Recognizing a mixed surface on KlcA

A binder for this site on KlcA, an antirestriction protein from Escherichia coli, has to cover nonpolar leucine, proline and methionine side chains while accommodating the arginines, carboxylates and backbone groups among them. Burying the first kind is generally favorable, whereas burying the second costs energy unless a partner replaces the lost water.

The target sequence is: MNTQDQPVTASLVAEAQRLDFLPTYFGPRLMMRGEALVYAWLRRLCERYNGAYWHYYTLSDGGFYLAPDLAERLEIEVDGNGFRGELSADAAGIVATLFALGQLAAEIAGTDAADALIDRYHFLRGFAAGHPEAAAIYRAID

The starting design, a 63-residue minibinder, is: DEEEEEELEELLAEVIEYMKRHIKFPESLSAEKQYKLILALFKKLFPEEDVEEELKKAWEKIK

Computed backbone of the complex, before any changes:
């Protein structure tokens, strides 16, 4: 339970503000690879996923994530840790974003940009602790 | 050098397509006027990037 802080909240980015989202969190040099990695991770984790419109979310502490606009729950399989389970599209988006951030940060390790991505990773991971599907999310990213 | 310049131009082409996904151009705008809007917006989003010539080359490839 947070004793001093308001809970971290997620805000859906309105259509008019979407242009600024990827530049804000990834910068011009990484934004296209960053977005592509998020999409590629969901495709890797969810065999039946075949594309969707994606929502952008900002977190009140400086984190962010992307999530597909899908109503059905998604079967997520993580080969590295053996996780298999169903997640909402929102939770699956959080998982895909965490994997993408971790991968991109590792690819550019030692740079100021990597440090920024690591900060975004930790903000999102912290947000996930309060998510209704937190247990499944944390098992998926373990 | 030439590899780095080509990689930058390819990256900038992708950024232009990203911007076009989020910008609603009037259908009647000429390609030149579309580029002027793209350039103005790019400078607003990335004021510290000095890549105007590369951006123009990328635009010419994809227009």
């Amino acid at each position: 339970m947070n004793t001093q802080d308001q809970p971290v909240t997620a805000s859906l980015v309105a259509e008019a503000q979407r242009l600024d989202f990827l530049p804000t969190y990834f910068g011009p040099r990484l934004m296209m690879r960053g977005e592509a990695l998020v999409y590629a991770w969901l495709r890797r984790l969810c065999e039946r996923y075949n594309g969707a419109y994606w929502h952008y979310y900002t977190l009140s502490d400086g984190g962010f994530y992307l999530a597909p606009d899908l109503a059905e729950r998604l079967e997520i399989e993580v080969d590295g840790n053996g996780f298999r389970g169903e997640l909402s599209a929102d939770a699956a988006g959080i998982v895909a974003t965490l994997f993408a951030l971790g991968q991109l940060a590792a690819e550019i390790a030692g740079t100021d940009a990597a440090d920024a991505l690591i900060d975004r990773y930790h903000f999102l991971r912290g947000f996930a602790a309060g998510h209704p599907e937190a247990a499944a999310i944390y098992r998926a990213i373990d | 050098d030439e590899e780095e310049e080509e990689e930058l131009e390819e990256l900038l082409a992708e950024v232009i397509e990203y911007m076009k996904r989020h910008i609603k151009f009037p259908e009647s705008l000429s390609a030149e006027k579309q580029y002027k809007l793209i350039l103005a917006l790019f400078k607003k989003l990335f004021p510290e990037e000095d890549v105007e010539e590369e951006l123009k080359k990328a635009w010419e490839k994809i227009k």

All structures and binding changes described here come from computation, not from experiment.

At the start, the binder's first helix lays Tyr18 across target Leu19, Leu22, Pro23, Met31 and Met32. Its second helix and the following loop reach target Asp20, Pro28 and Arg29. Each step modifies the running best, and its edits are kept only if they improve on it.

The first step, Phe46Leu/Glu49Tyr, reduces predicted binding. In the binder's loop, Phe46 rests on target Pro23 and Pro28, and Glu49 pairs with target Arg29. Giving up both ring and charge may be responsible, but the variant has no reliable placement to inspect.

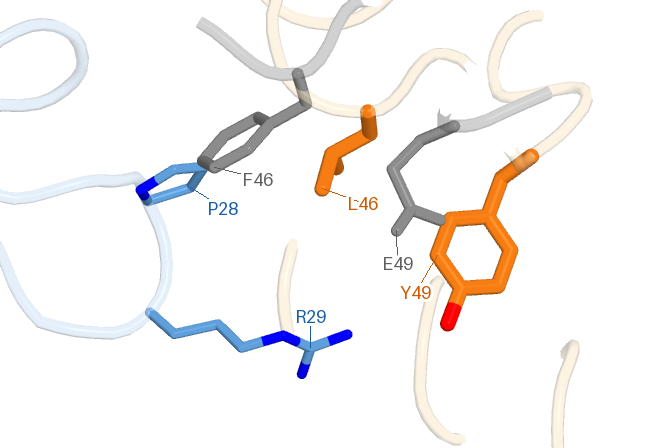
Phe46Leu/Glu49Tyr near target Pro28 and Arg29, with old side chains gray, new ones orange and target residues blue. These views use one predicted model apiece and draw its polar contacts as dashes; the description keeps to bonds found in a majority of the models.

With Glu14Tyr/His22Glu, predicted affinity rises sharply. In the first helix, Glu14 touches only target Met32, whereas Tyr14 covers both methionines and hydrogen-bonds to target Glu35 and the Met31 backbone. Glu22 keeps the histidine's contacts with target Arg18 and Leu19 and adds a salt bridge to the arginine. Either edit could supply the gain, and both enter the running best.

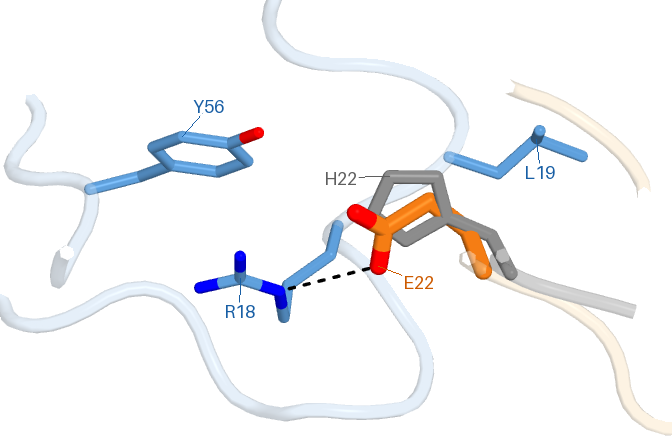
His22Glu beside target Arg18, Leu19 and Tyr56.

Tyr14Trp/Tyr18Met gives a far poorer predicted binder. Besides the hydrogen bonds of Tyr14, it gives up those from Tyr18 to the target backbone at Arg18, Leu19 and Leu22. Neither replacement has a hydroxyl, a plausible cause, although their contacts cannot be assigned with confidence.

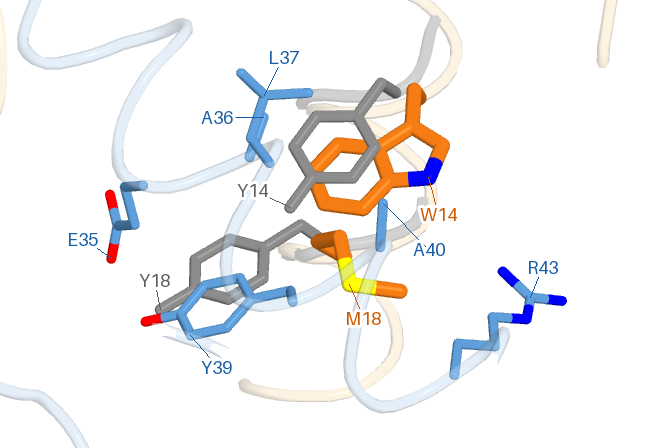
Tyr14Trp/Tyr18Met with target Glu35, Tyr39 and Arg43.

Leu45Tyr/Phe46Met is predicted to destabilize the complex. Leu45, in the second helix, lies against target Leu19 and Asp20. Tyrosine instead hydrogen-bonds to both and takes over the two prolines, while Met46 meets target Pro28 and Arg29. Binder Tyr18 loses a backbone hydrogen bond, so the new polar contacts may not repay the disturbance elsewhere.

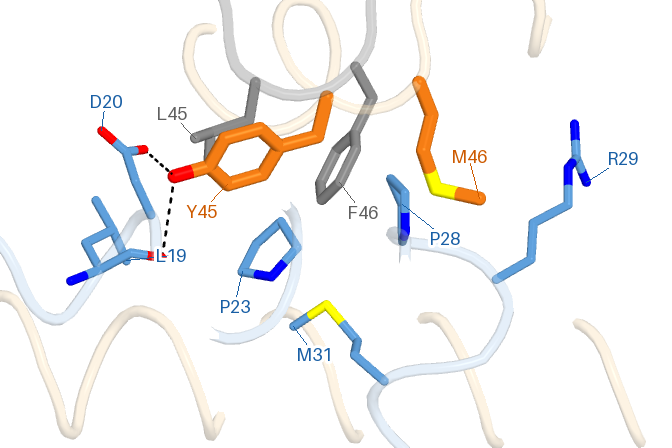
Leu45Tyr/Phe46Met among target Leu19, Asp20, Pro23, Pro28 and Arg29.

Predicted affinity falls with Leu8Phe/Tyr14Glu/Tyr18Trp/Glu22Ala. Trp18 covers the nonpolar patch and hydrogen-bonds to target Tyr56, but lacks the tyrosine's bonds to the backbone. Glu14 retains only target Met32, Ala22 forfeits the salt bridge, and binder residue 8 grazes target Arg29 either way. The lost polar interactions probably contribute.

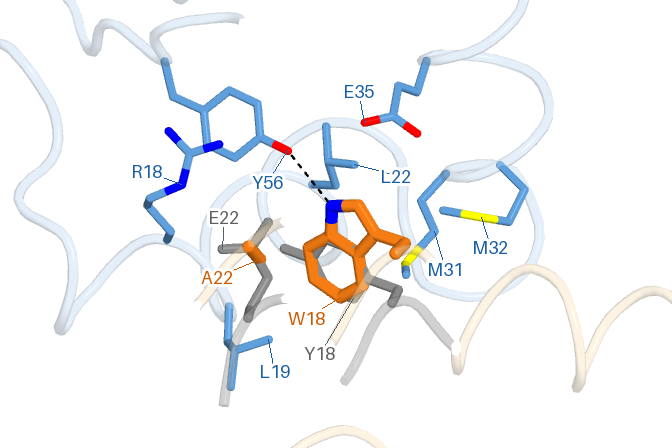
Tyr18Trp/Glu22Ala with target Arg18, Leu19, Met31 and Tyr56.

After Tyr14Glu/Tyr18Trp/Glu22Ala/Glu52Val, the design is much less likely to bind, by the model. Both tyrosines and the salt bridge to target Arg18 are again removed, and no dependable complex emerges. Binder Glu52, in the third helix, has no steady partner, so contacts do not explain the steeper fall.

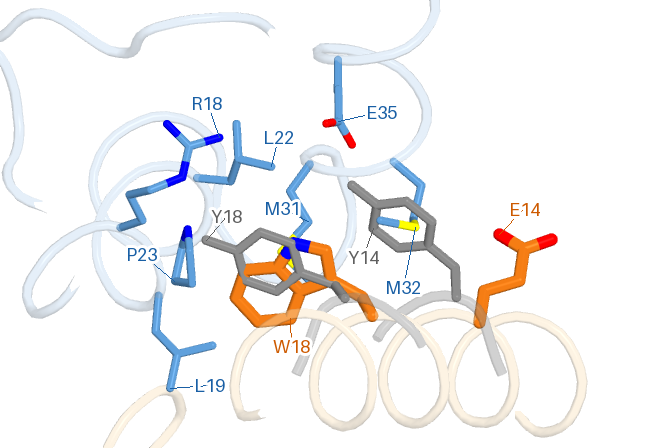
Tyr14Glu/Tyr18Trp near target Leu19, Pro23, Met31, Met32 and Glu35.

Tyr14Glu/Glu22Asn/Ile23Val/Lys57Glu leaves predicted binding essentially unchanged, and the running best stands. Asn22 hydrogen-bonds to target Arg18, Val23 keeps the isoleucine's contact with target Leu19, and binder residue 57 stays off the interface. Glu14 lacks the tyrosine's hydrogen bonds, but binder Val15 and Tyr18 pick up contacts with the target methionines, which may compensate.

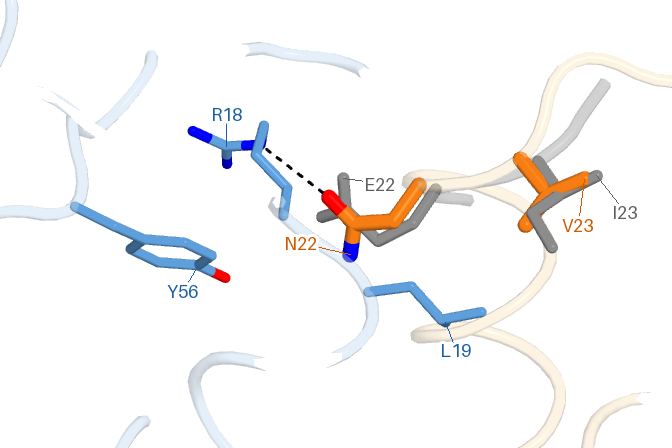
Glu22Asn/Ile23Val beside target Arg18, Leu19 and Tyr56.

Tyr14Glu/Glu22Arg/Glu49Ile/Lys61Glu greatly reduces predicted binding. It removes the Tyr14 ring and the salt bridges to target Arg18 and Arg29, while binder Lys61 has no lasting contact to lose. Arg22 might also repel target Arg18, though the new arrangement is too uncertain to tell.

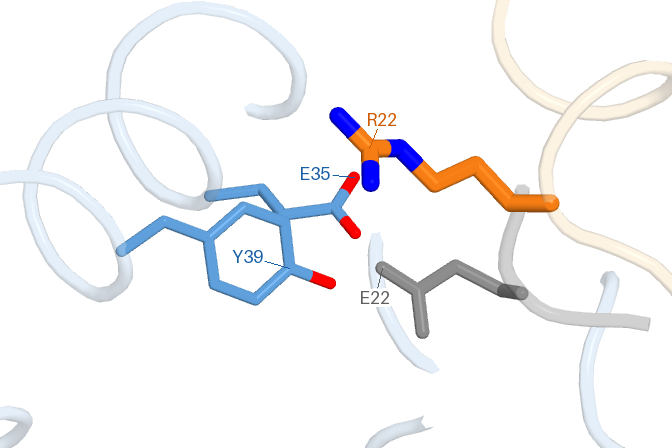
Glu22Arg with target Glu35 and Tyr39.

Ala13Ile/Glu22Phe yields a better predicted binder and becomes the running best. Phe22 lies against target Arg18 and Leu19 without a salt bridge, suggesting that a ring against arginine and leucine can serve in place of charge pairing. Binder residue 13 makes no regular contact in either form, but an indirect contribution cannot be excluded.

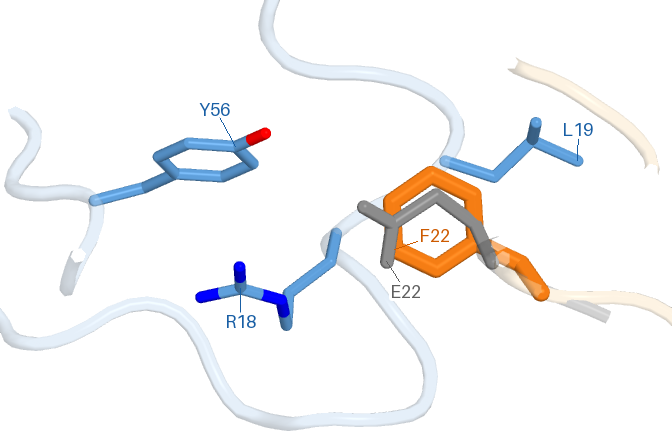
Glu22Phe beside target Arg18, Leu19 and Tyr56.

With Leu12Ile/Ile13Ala/Tyr14Glu/Phe22Asn, predicted affinity falls steeply. Binder residues 12 and 13 lie outside the interface, which points toward the loss of the two rings. Yet Glu14 and Asn22 are tolerated together in an earlier step, and without a trustworthy structure the size of this fall remains unexplained.

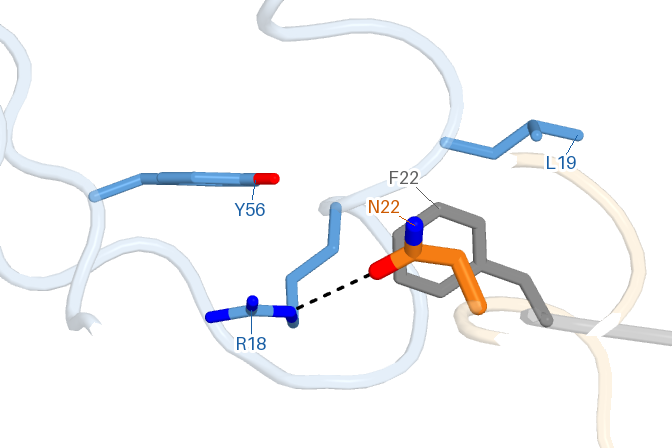
Phe22Asn with target Arg18, Leu19 and Tyr56.

Lys36Glu/Leu41Asn/Glu49Leu is predicted to stabilize the complex and is carried forward. Leu49 stays on target Pro28 but gives up the salt bridge to Arg29, which therefore seems dispensable. In the second helix, Asn41 still touches target Leu19 and residue 36 remains unengaged. Binder Phe22 gains contact with target Tyr56, but no single edit can be credited.

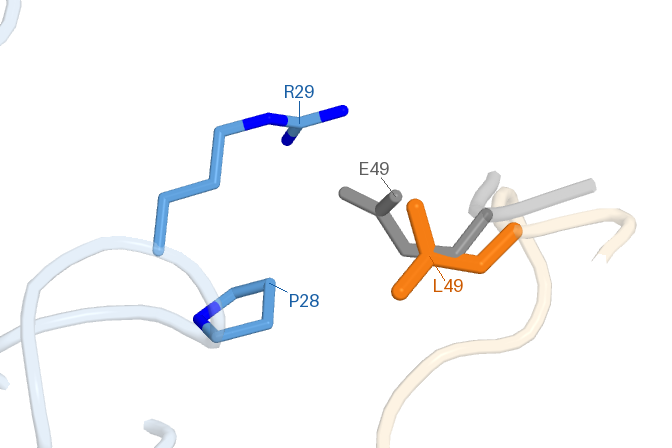
Glu49Leu near target Pro28 and Arg29.

Tyr14Val/Tyr18Met makes binding far less likely, by the model. Both replacements are nonpolar, but neither can reproduce the tyrosines' hydrogen bonds to target Glu35 and the target backbone. The variant finds no convincing position, suggesting that hydrophobicity alone is insufficient here.

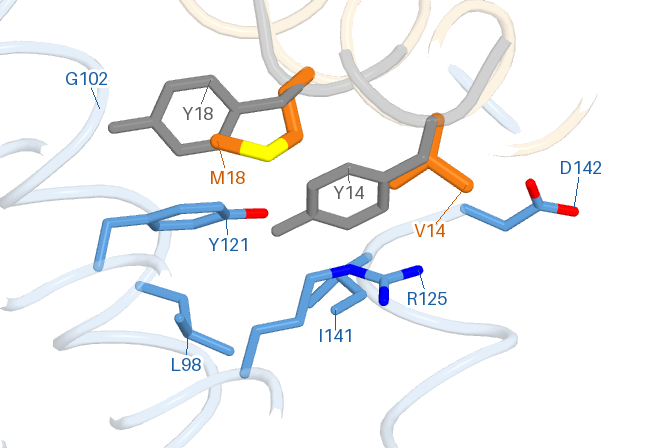
Tyr14Val/Tyr18Met with target Leu98, Tyr121, Arg125 and Ile141.

Predicted binding is improved by Glu17Asn/Met19Ile/Leu29Met/Leu45Phe, and all four edits join the running best. Phe45 keeps target Leu19 and Pro23 and trades Asp20 for Pro28, while binder Lys44 pairs with that aspartate. Aromatic faces suit proline rings, making this the likeliest source of the gain, though it is not isolated. Binder Ile19 only brushes target Leu19, which the methionine contacts fully, and binder residues 17 and 29 have no steady partners.

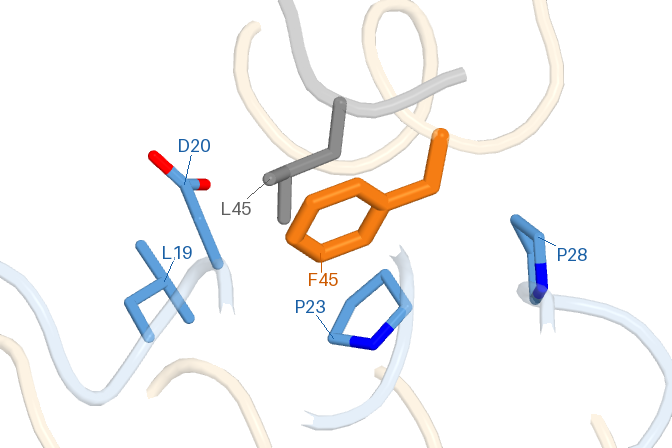
Leu45Phe among target Leu19, Asp20, Pro23 and Pro28.

Tyr14Leu/Phe45Val is predicted to destabilize the complex severely. Leu14 scarcely reaches target Arg29 and Met31 and makes none of the tyrosine's hydrogen bonds, while Val45 falls short of target Pro28. The binder shifts, perhaps because the smaller side chains cannot fill either site.

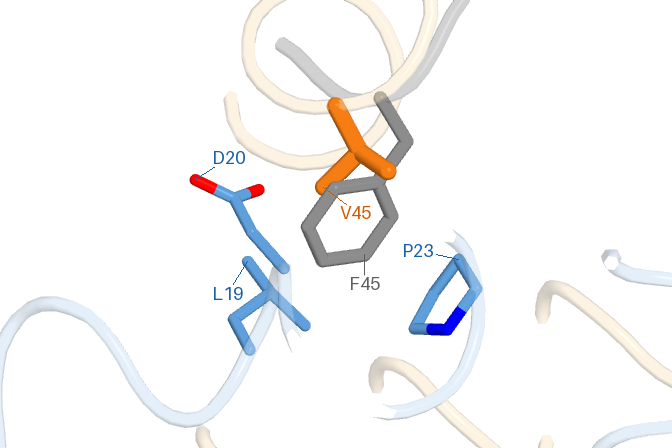
Phe45Val near target Leu19, Asp20 and Pro23.

Tyr14Lys/Phe45Lys produces a much poorer predicted binder. The rings covering the target's methionines and prolines give way to flexible, charged chains, whose positions are uncertain. Although target Glu35 and Asp20 are nearby, the cost of burying lysine on nonpolar surface probably dominates.

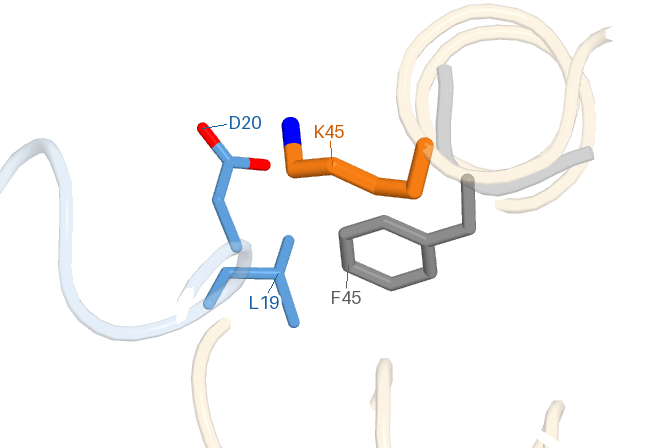
Phe45Lys with target Leu19 and Asp20.

The best design overall comes from the Glu17Asn/Met19Ile/Leu29Met/Leu45Phe step and also carries Ala13Ile, Glu14Tyr, His22Phe, Lys36Glu, Leu41Asn and Glu49Leu relative to the start. Its interface is confidently modelled, and its predicted binding is far better than that of the starting design.

Its sequence is: DEEEEEELEELLIYVINYIKRFIKFPESMSAEKQYELILANFKKFFPELDVEEELKKAWEKIK

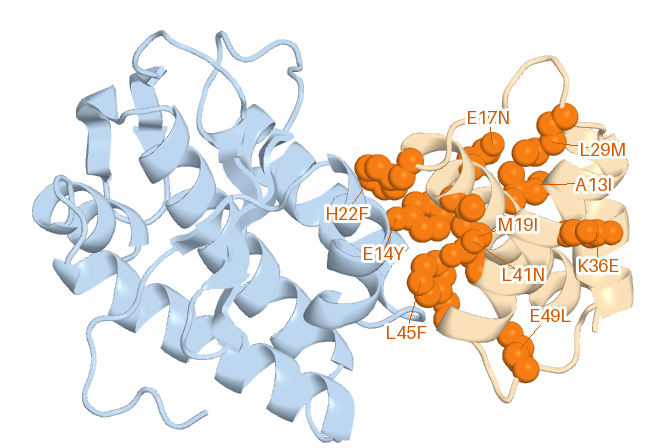
The final complex, with the target pale blue, the binder pale orange and side chains that differ from the start as orange spheres.

For this target, the predictions favor aromatic side chains flanked by salt bridges. Tyrosines at binder positions 14 and 18 cover the patch around target Met31 while hydrogen-bonding to the target backbone and, from position 14, to Glu35. Position 22 accepts glutamate against target Arg18, but the leading designs use phenylalanine. Phenylalanines at 45 and 46 cover the target prolines, and binder Arg21 and Lys44 pair with target Glu35 and Asp20. Because edits always come in groups, these preferences are inferences. The predictions argue against replacing Tyr18 or Phe46, placing arginine at 22, or putting a small or charged residue at 45. They also discourage giving up Tyr14, whose removal is tolerated in one combination and never accompanies a gain.